Q: What is the target, and where does the binder sit?

A: It is a STAS/SEC14 domain-containing protein from Alphaproteobacteria. The site combines helices rich in aromatic and other nonpolar side chains with neighboring strands and loops bearing several charges.

Q: The target sequence is: MPVTIDTDEKLQRVIVTISEGTRWASFEAATLSTIAIEPDLTEWTWIIDDRGPIEDIDVAGVARLGAEFQRRVRDPLRRTYTVVVTTDRFFDTWLTVVDMNHGARKHLTAPTLPAAYALVDKLTAE

The starting design, a 66-residue minibinder, is: MTEDEYVDKLAEVVDKGDEELKFWYRELKENPGDPDREYKERSIKMLMRFFEQVKEEVKEYKEEKQ

In silico complex, binder last:
């Protein structure tokens, strides 16, 4: 499957796996459907394992996703995190644009999935 | 954040992003043995297209405001 979304209820985490050849539209649709069914997930930590890379990201799509997250959160001032798994730092500036559309949700990178879990453990321990 | 502030910030981020992507694309060309070359090239090209979209949005916004 090009986009899989798994939840860890105990740790309140969403794990998204993006396969090679996945377009932004598919990721956006899967994500929007998931938070429409379970809006509380907008306050969970998300980890996005981008094995693609994801293709065809569009500015309007980034804005739509951010707007829906913000519309559904219960506490818009609560700091939340999304960690994108990628070995490349050239996504950092793009994630600044994503942050501008997500209110109190901060987007970070980690080079591996285990590093992402370690980062999330540190961020949520506080 | 006001719409004006948002667009000004977008313009700043895009300028920085273009410089960084040109640097990374050059680095990729100078390392032909990188086993992840195809993945990285696709990522860089996708991000370049994204930033072209942002530039177009900023331009359209400013034309409407005049």

How are its mutants compared?

A: Every structure and binding outcome here is computed rather than measured. Each mutant is built on and compared with the working design, the best binder so far.

Q: Imagine the starting binder with Leu10 to Tyr and Gly17 to Leu. How does its affinity compare?

A: Predicted affinity is far lower. In the binder's first helix, Leu10 rests against target Val97 and Met100, while Gly17 grazes target Thr93. The mutant has no reliable placement. Larger side chains may crowd this face, but neither can be blamed alone.

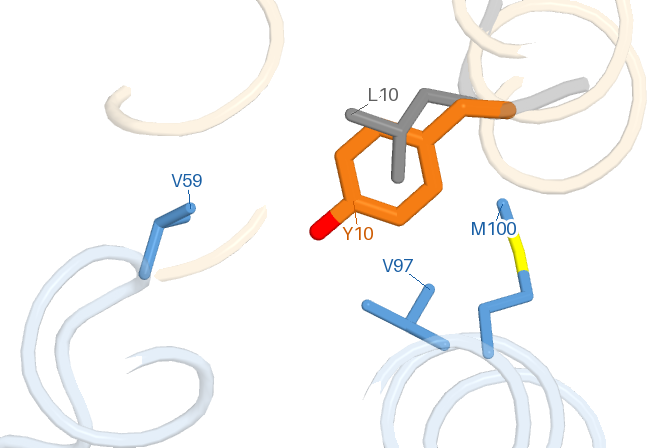
Leu10 to Tyr is overlaid on the earlier pose, with the old side chain gray, the new one orange, and target Val59, Val97 and Met100 blue. Dashes in these pictures mark polar contacts in a single prediction; some don't hold up in repeat predictions, and the text doesn't count them.

Q: What happens with Ser43 to Met and Gln53 to Asp?

A: Predicted binding gets much weaker. In the binder's second helix, Ser43 fits among target Pro53, Phe90 and Phe91, and Gln53 hydrogen-bonds to the backbone of target Ile57 and Val59. No convincing complex forms, perhaps because methionine needs more room or the shorter aspartate cannot donate a hydrogen bond.

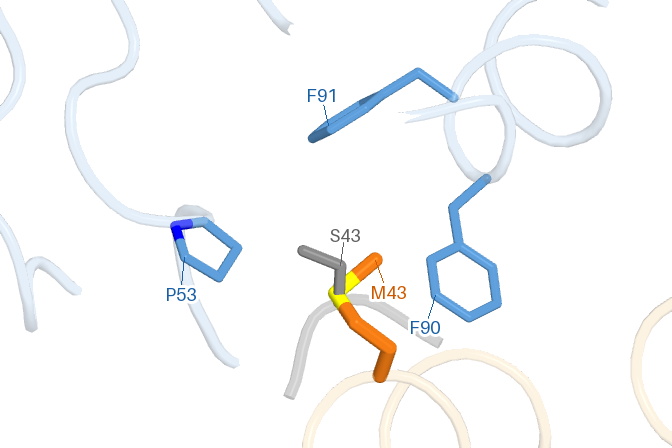
Ser43 to Met is shown with target Pro53, Phe90 and Phe91.

Q: What is the expected effect of Ser43 to Met with Phe50 to Asn?

A: It is expected to diminish binding greatly. Binder Phe50 covers a largely nonpolar patch including target Ile57, Val59, Val62, Trp94 and Val97. A small amide probably suits that patch poorly, though the mutant's position is uncertain and methionine may contribute.

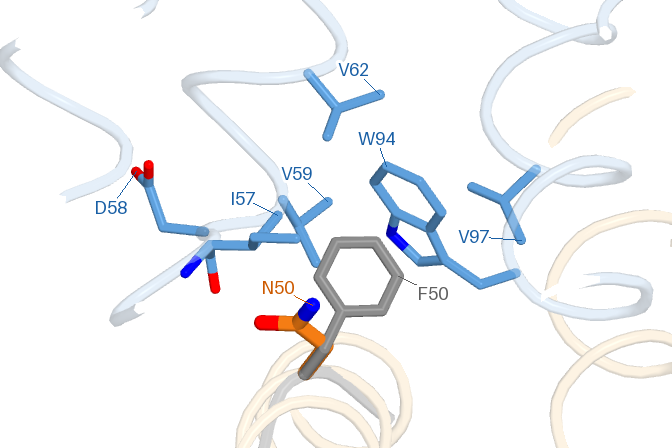
Phe50 to Asn is overlaid on the earlier pose beside target Ile57, Asp58, Val59, Val62, Trp94 and Val97.

Q: If only Leu10 to Phe differs, how does affinity compare?

A: Modelled affinity is lower. The ring keeps leucine's contacts with target Val97 and Met100 and reaches target Val59, but binder Lys40 loses target Phe90. The extra bulk may shift how the binder sits.

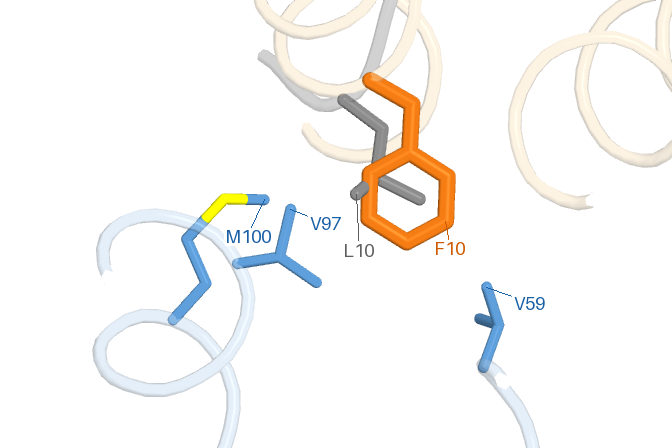
Leu10 to Phe is shown with target Val59, Val97 and Met100.

Q: What happens with Trp24 to Ala and Phe51 to Tyr?

A: Predicted binding improves, and this becomes the working design. Binder Ala24 touches target Phe90, as tryptophan does. Binder Tyr51 gives up target Thr93 but stays against target Trp94 and adds a hydrogen bond to its backbone. The new hydroxyl may help, though the mutations are not tested separately.

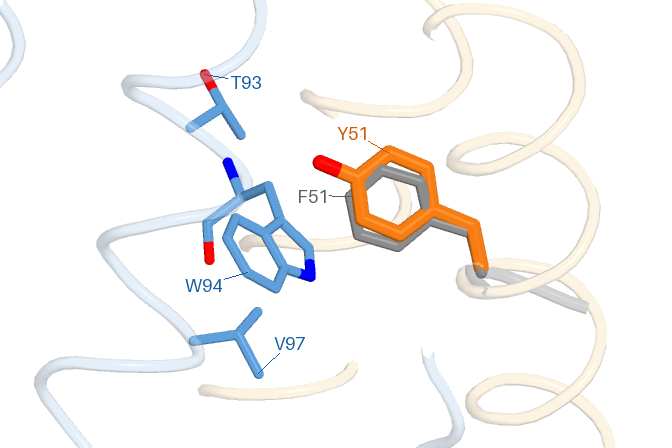
Phe51 to Tyr is shown with target Thr93, Trp94 and Val97.

Q: What should I expect from Tyr39 to Glu with Leu47 to Ser?

A: Binding is expected to fall sharply. Binder Tyr39 lies over target Gly52 and Pro53 and hydrogen-bonds to the target's Thr86 and Asp50 backbone, whereas glutamate merely brushes target Thr87. Binder Ser47 gains a hydrogen bond to target Trp94 but loses leucine's contact with target Phe91. Both probably leave surface uncovered.

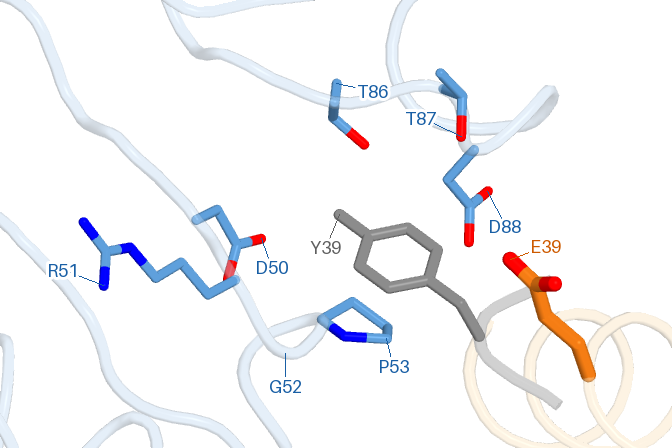
Tyr39 to Glu is shown with target Asp50, Arg51, Gly52, Pro53, Thr86, Thr87 and Asp88.

Q: Imagine Leu10 to Arg with Leu47 to Ser. How does that compare?

A: Computed affinity is much lower. Binder Arg10 keeps target Met100 but loses Val97, and binder Ser47 again lacks target Phe91. Polar side chains seem poor substitutes for leucine against these greasy surfaces.

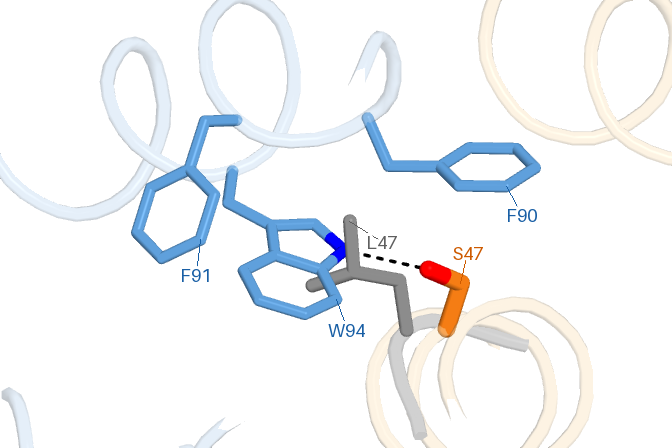
Leu47 to Ser is shown with target Phe90, Phe91 and Trp94.

Q: What if we go with Tyr6 to Phe?

A: Predicted binding gets far weaker. Tyr6, in the binder's first helix, leans on target Met100 and hydrogen-bonds to target Asn101. Removing just its hydroxyl leaves no dependable binding arrangement, suggesting that this bond is an anchor.

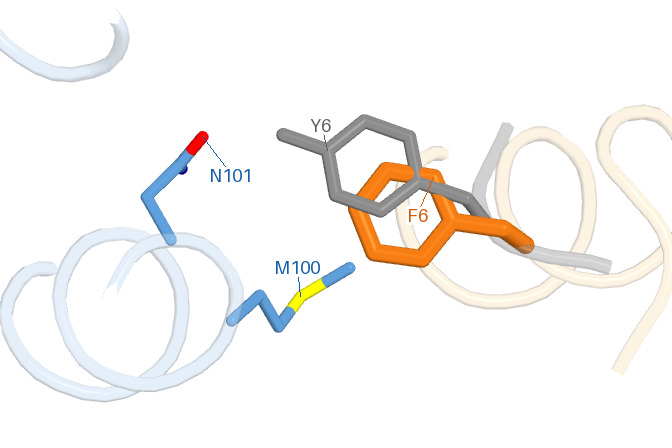
Tyr6 to Phe is overlaid on the earlier pose beside target Met100 and Asn101.

Q: What is the expected effect of Glu57 to Val?

A: It is expected to enhance binding, and is carried forward. Late in the binder's second helix, glutamate lies against target Val59, which valine only skims. Removing a charge beside a nonpolar residue may help. Elsewhere, contacts rearrange, and binder Glu27 gains a salt bridge to target Arg89.

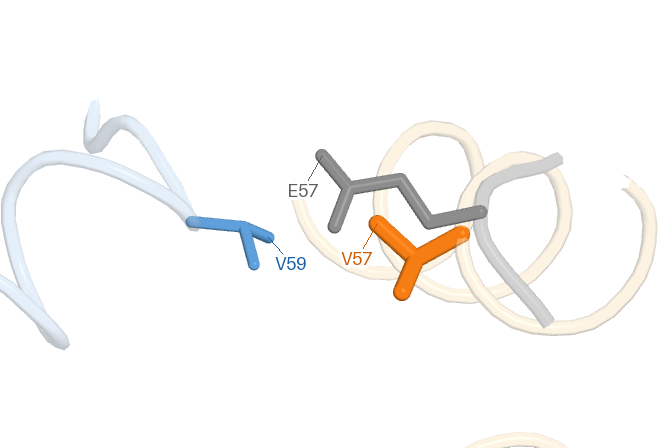
Glu57 to Val is shown with target Val59.

Q: How does a version with Arg42 to Gly and Arg49 to Ala compare?

A: Its predicted affinity is far lower. Binder Arg42 forms a salt bridge with target Glu20 and a hydrogen bond to the target's Gly52 backbone, while binder Arg49 hardly reaches target Asp56. The mutant cannot be placed reliably. Losing those bonds could matter, and glycine may loosen the helix, but neither mutation is isolated.

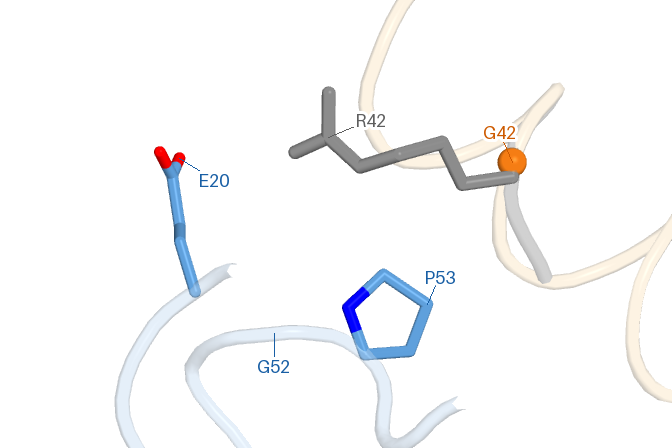
Arg42 to Gly is overlaid on the earlier pose beside target Glu20, Gly52 and Pro53.

Q: What happens with Val57 to Ala?

A: Modelled binding gets weaker. Valine's light touch on target Val59 disappears. Alanine is also uncharged, so valine's size probably contributes something beyond removing glutamate's charge.

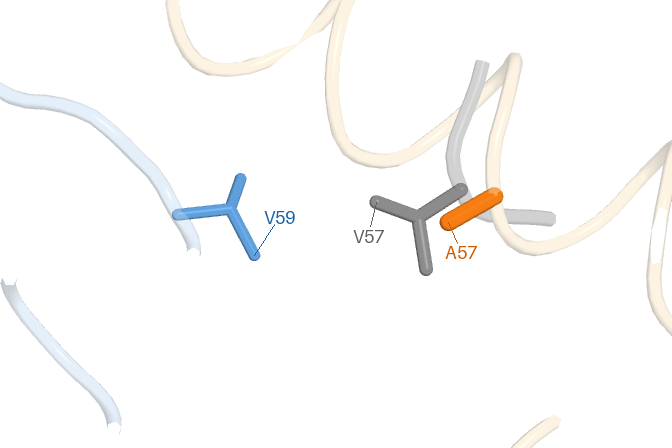
Val57 to Ala is shown with target Val59.

Q: What should I expect from Leu47 to Ala?

A: It is expected to diminish binding. Leucine rests on target Trp94, while alanine touches both that residue and target Phe90. The smaller side chain presumably fills the space less well, and binder Tyr39 also loses its bond to the target's Asp50 backbone.

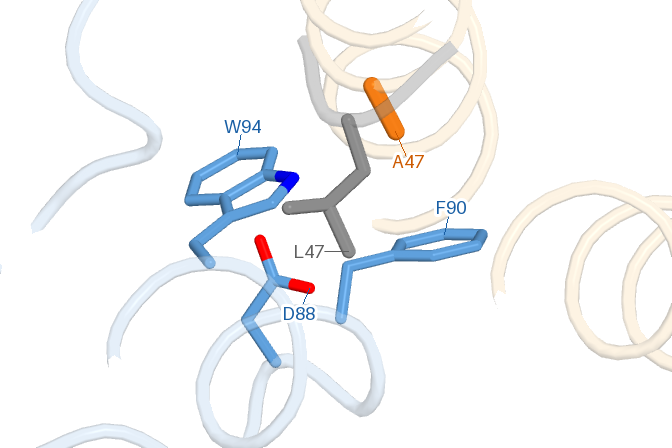
Leu47 to Ala is shown with target Asp88, Phe90 and Trp94.

Q: Imagine the binder with Glu20 to Asn and Tyr25 to Glu. How does affinity compare?

A: Predicted affinity is higher, so both first-helix mutations join the working design. Like glutamate, binder Asn20 touches target Phe90 and hydrogen-bonds to target Thr93. Binder position 25 has no lasting target contact either way. The contacts do not explain this gain.

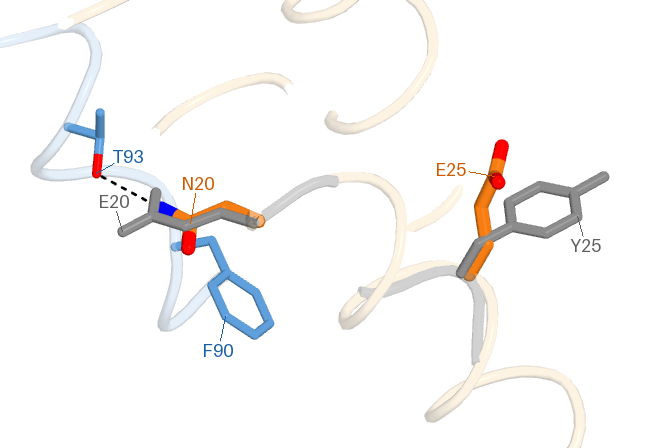
Glu20 to Asn and Tyr25 to Glu are shown with target Phe90 and Thr93.

Q: What happens with Lys40 to Arg and Ser43 to Asn?

A: Predicted binding weakens. Binder Lys40 sits against target Thr87, which arginine only grazes. Binder Ser43 now hydrogen-bonds to target Asp88; asparagine keeps that bond and adds target Pro53 and Phe91. However, binder Arg42 loses its bond to target Gly52, suggesting that the larger residues disturb their neighbors.

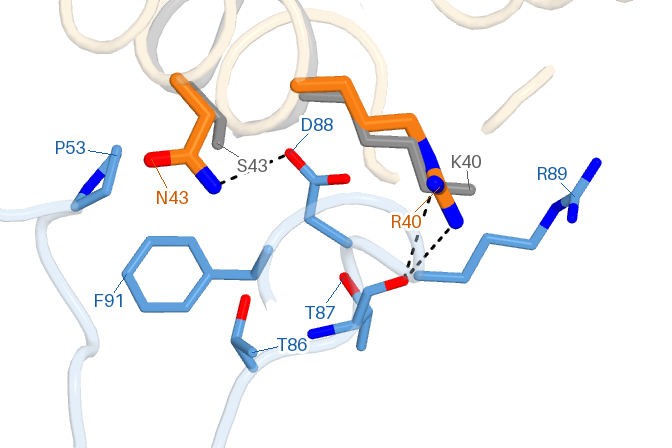
Lys40 to Arg and Ser43 to Asn are shown with target Pro53, Thr86, Thr87, Asp88, Arg89 and Phe91.

Q: What is the expected effect of Arg26 to Lys with Ser43 to Asn?

A: Binding is expected to decline. Neither side chain at binder position 26 steadily engages the target. Asparagine again keeps serine's bond to target Asp88, while binder Tyr39 loses its packing against target Thr86.

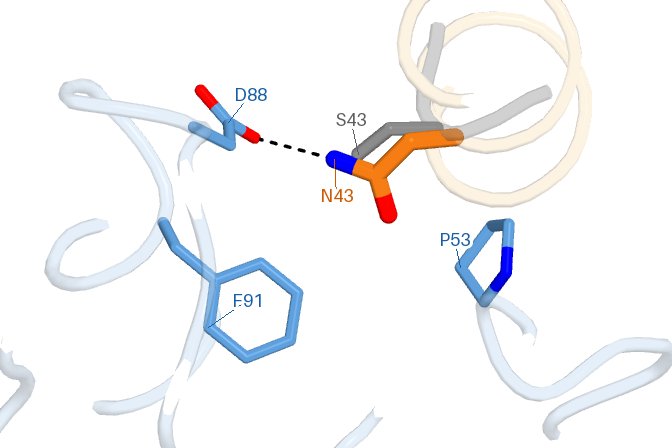
Ser43 to Asn is shown with target Pro53, Asp88 and Phe91.

Q: How does Ser43 to Asn alone compare?

A: Computed affinity is lower. The bond to target Asp88 survives and contacts with target Pro53 and Phe91 appear, but binder Tyr39 and Met46 no longer nestle against target Thr86 and Phe91, respectively. This spot seems to need a small residue.

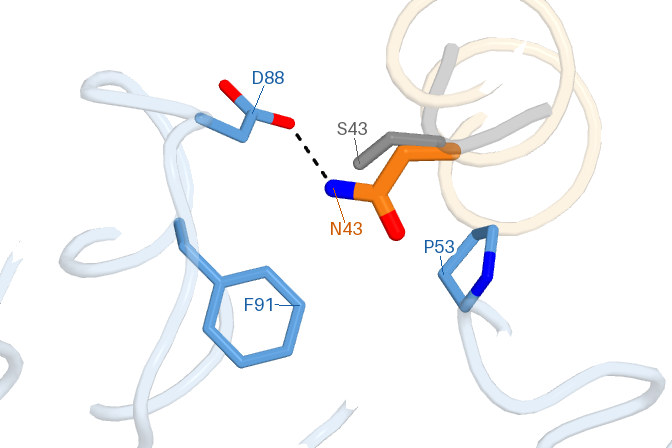
Ser43 to Asn appears beside target Pro53, Asp88 and Phe91.

Q: What happens if Ser43 to Met and Gln53 to Asp go into this working design?

A: Modelled binding gets much weaker, as in the starting design. With no trustworthy complex, the new contacts are unknown. The intervening mutations apparently cannot compensate for replacing two residues that hydrogen-bond to the target.

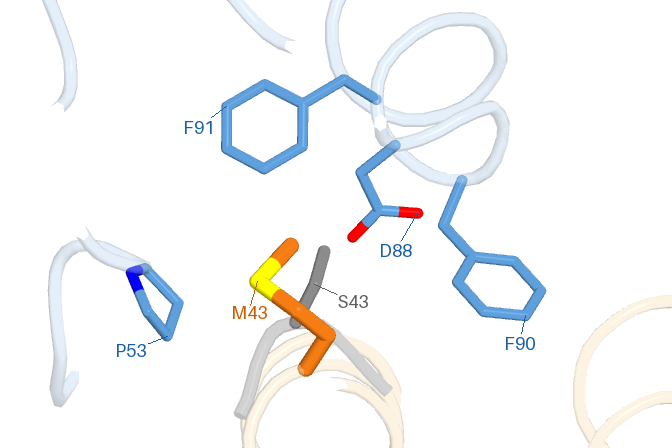
Ser43 to Met is shown with target Pro53, Asp88, Phe90 and Phe91.

Q: What should I expect from Ser43 to Asn with Leu47 to Lys?

A: A large loss of binding is expected. Binder Lys47 keeps leucine's contact with target Trp94 and forms a salt bridge to target Asp88, but binder position 43 loses its hydrogen bond to that aspartate. The bridge may not repay the cost of putting charge among aromatic rings.

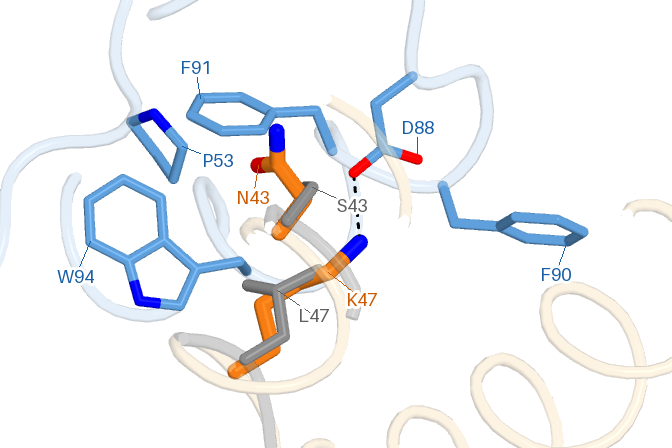
Ser43 to Asn and Leu47 to Lys are shown with target Pro53, Asp88, Phe90, Phe91 and Trp94.

Q: Imagine Asp36 to Glu with Ser43 to Asn. How does affinity compare?

A: Predicted affinity is far lower. Position 36, in the binder's loop, meets target Thr87 with either acid. Asparagine retains the bond to target Asp88, while binder Tyr39, Arg42 and Met46 each lose interactions. Milder losses show similar changes, so the contacts leave the size of this drop unexplained.

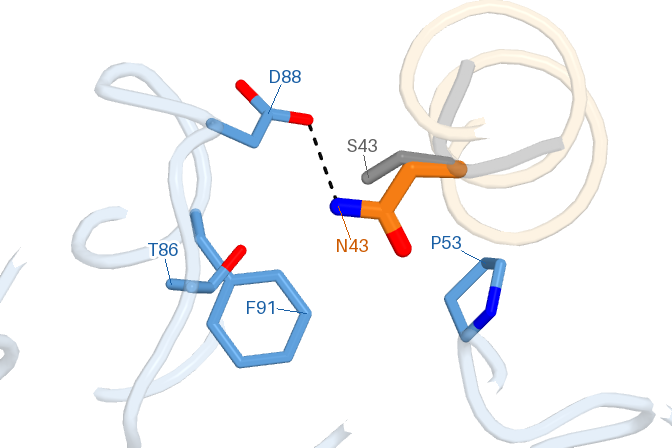
Ser43 to Asn is shown with target Pro53, Thr86, Asp88 and Phe91.

Q: Which design comes out best overall?

A: The one carrying Glu20 to Asn, Trp24 to Ala, Tyr25 to Glu, Phe51 to Tyr and Glu57 to Val. It is predicted to bind far better than the start, with a confidently modelled interface.

Its sequence is: MTEDEYVDKLAEVVDKGDENLKFAERELKENPGDPDREYKERSIKMLMRFYEQVKEVVKEYKEEKQ

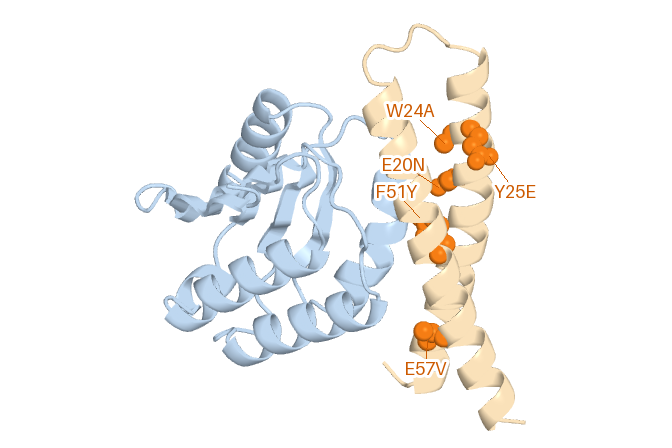
The final complex shows the target in pale blue, the binder in pale orange, and side chains that differ from the start as orange spheres.

Q: What does this target want from a binder?

A: The predictions favor a well-fitted nonpolar center: binder Leu10 against target Val97 and Met100, and binder Leu47, Phe50 and Tyr51 around target Trp94. At binder position 57, they prefer valine to glutamate or alanine.

Around that center, they favor precise polar partners. Binder Tyr6 offers its hydroxyl to target Asn101, and the small binder Ser43 bonds to target Asp88. Binder Arg42 pairs with target Glu20, while binder Tyr39, Tyr51 and Gln53 hydrogen-bond to the target's backbone. Support for binder Tyr39, Arg42, Phe50, Tyr51 and Gln53 comes only from paired mutations, as does that for Asn20, Ala24 and Glu25.

The predictions argue against enlarging binder positions 10 or 43, making position 47 small or charged, and removing the hydroxyl at position 6. They also caution against trusting a new contact without checking what the rest of the interface loses.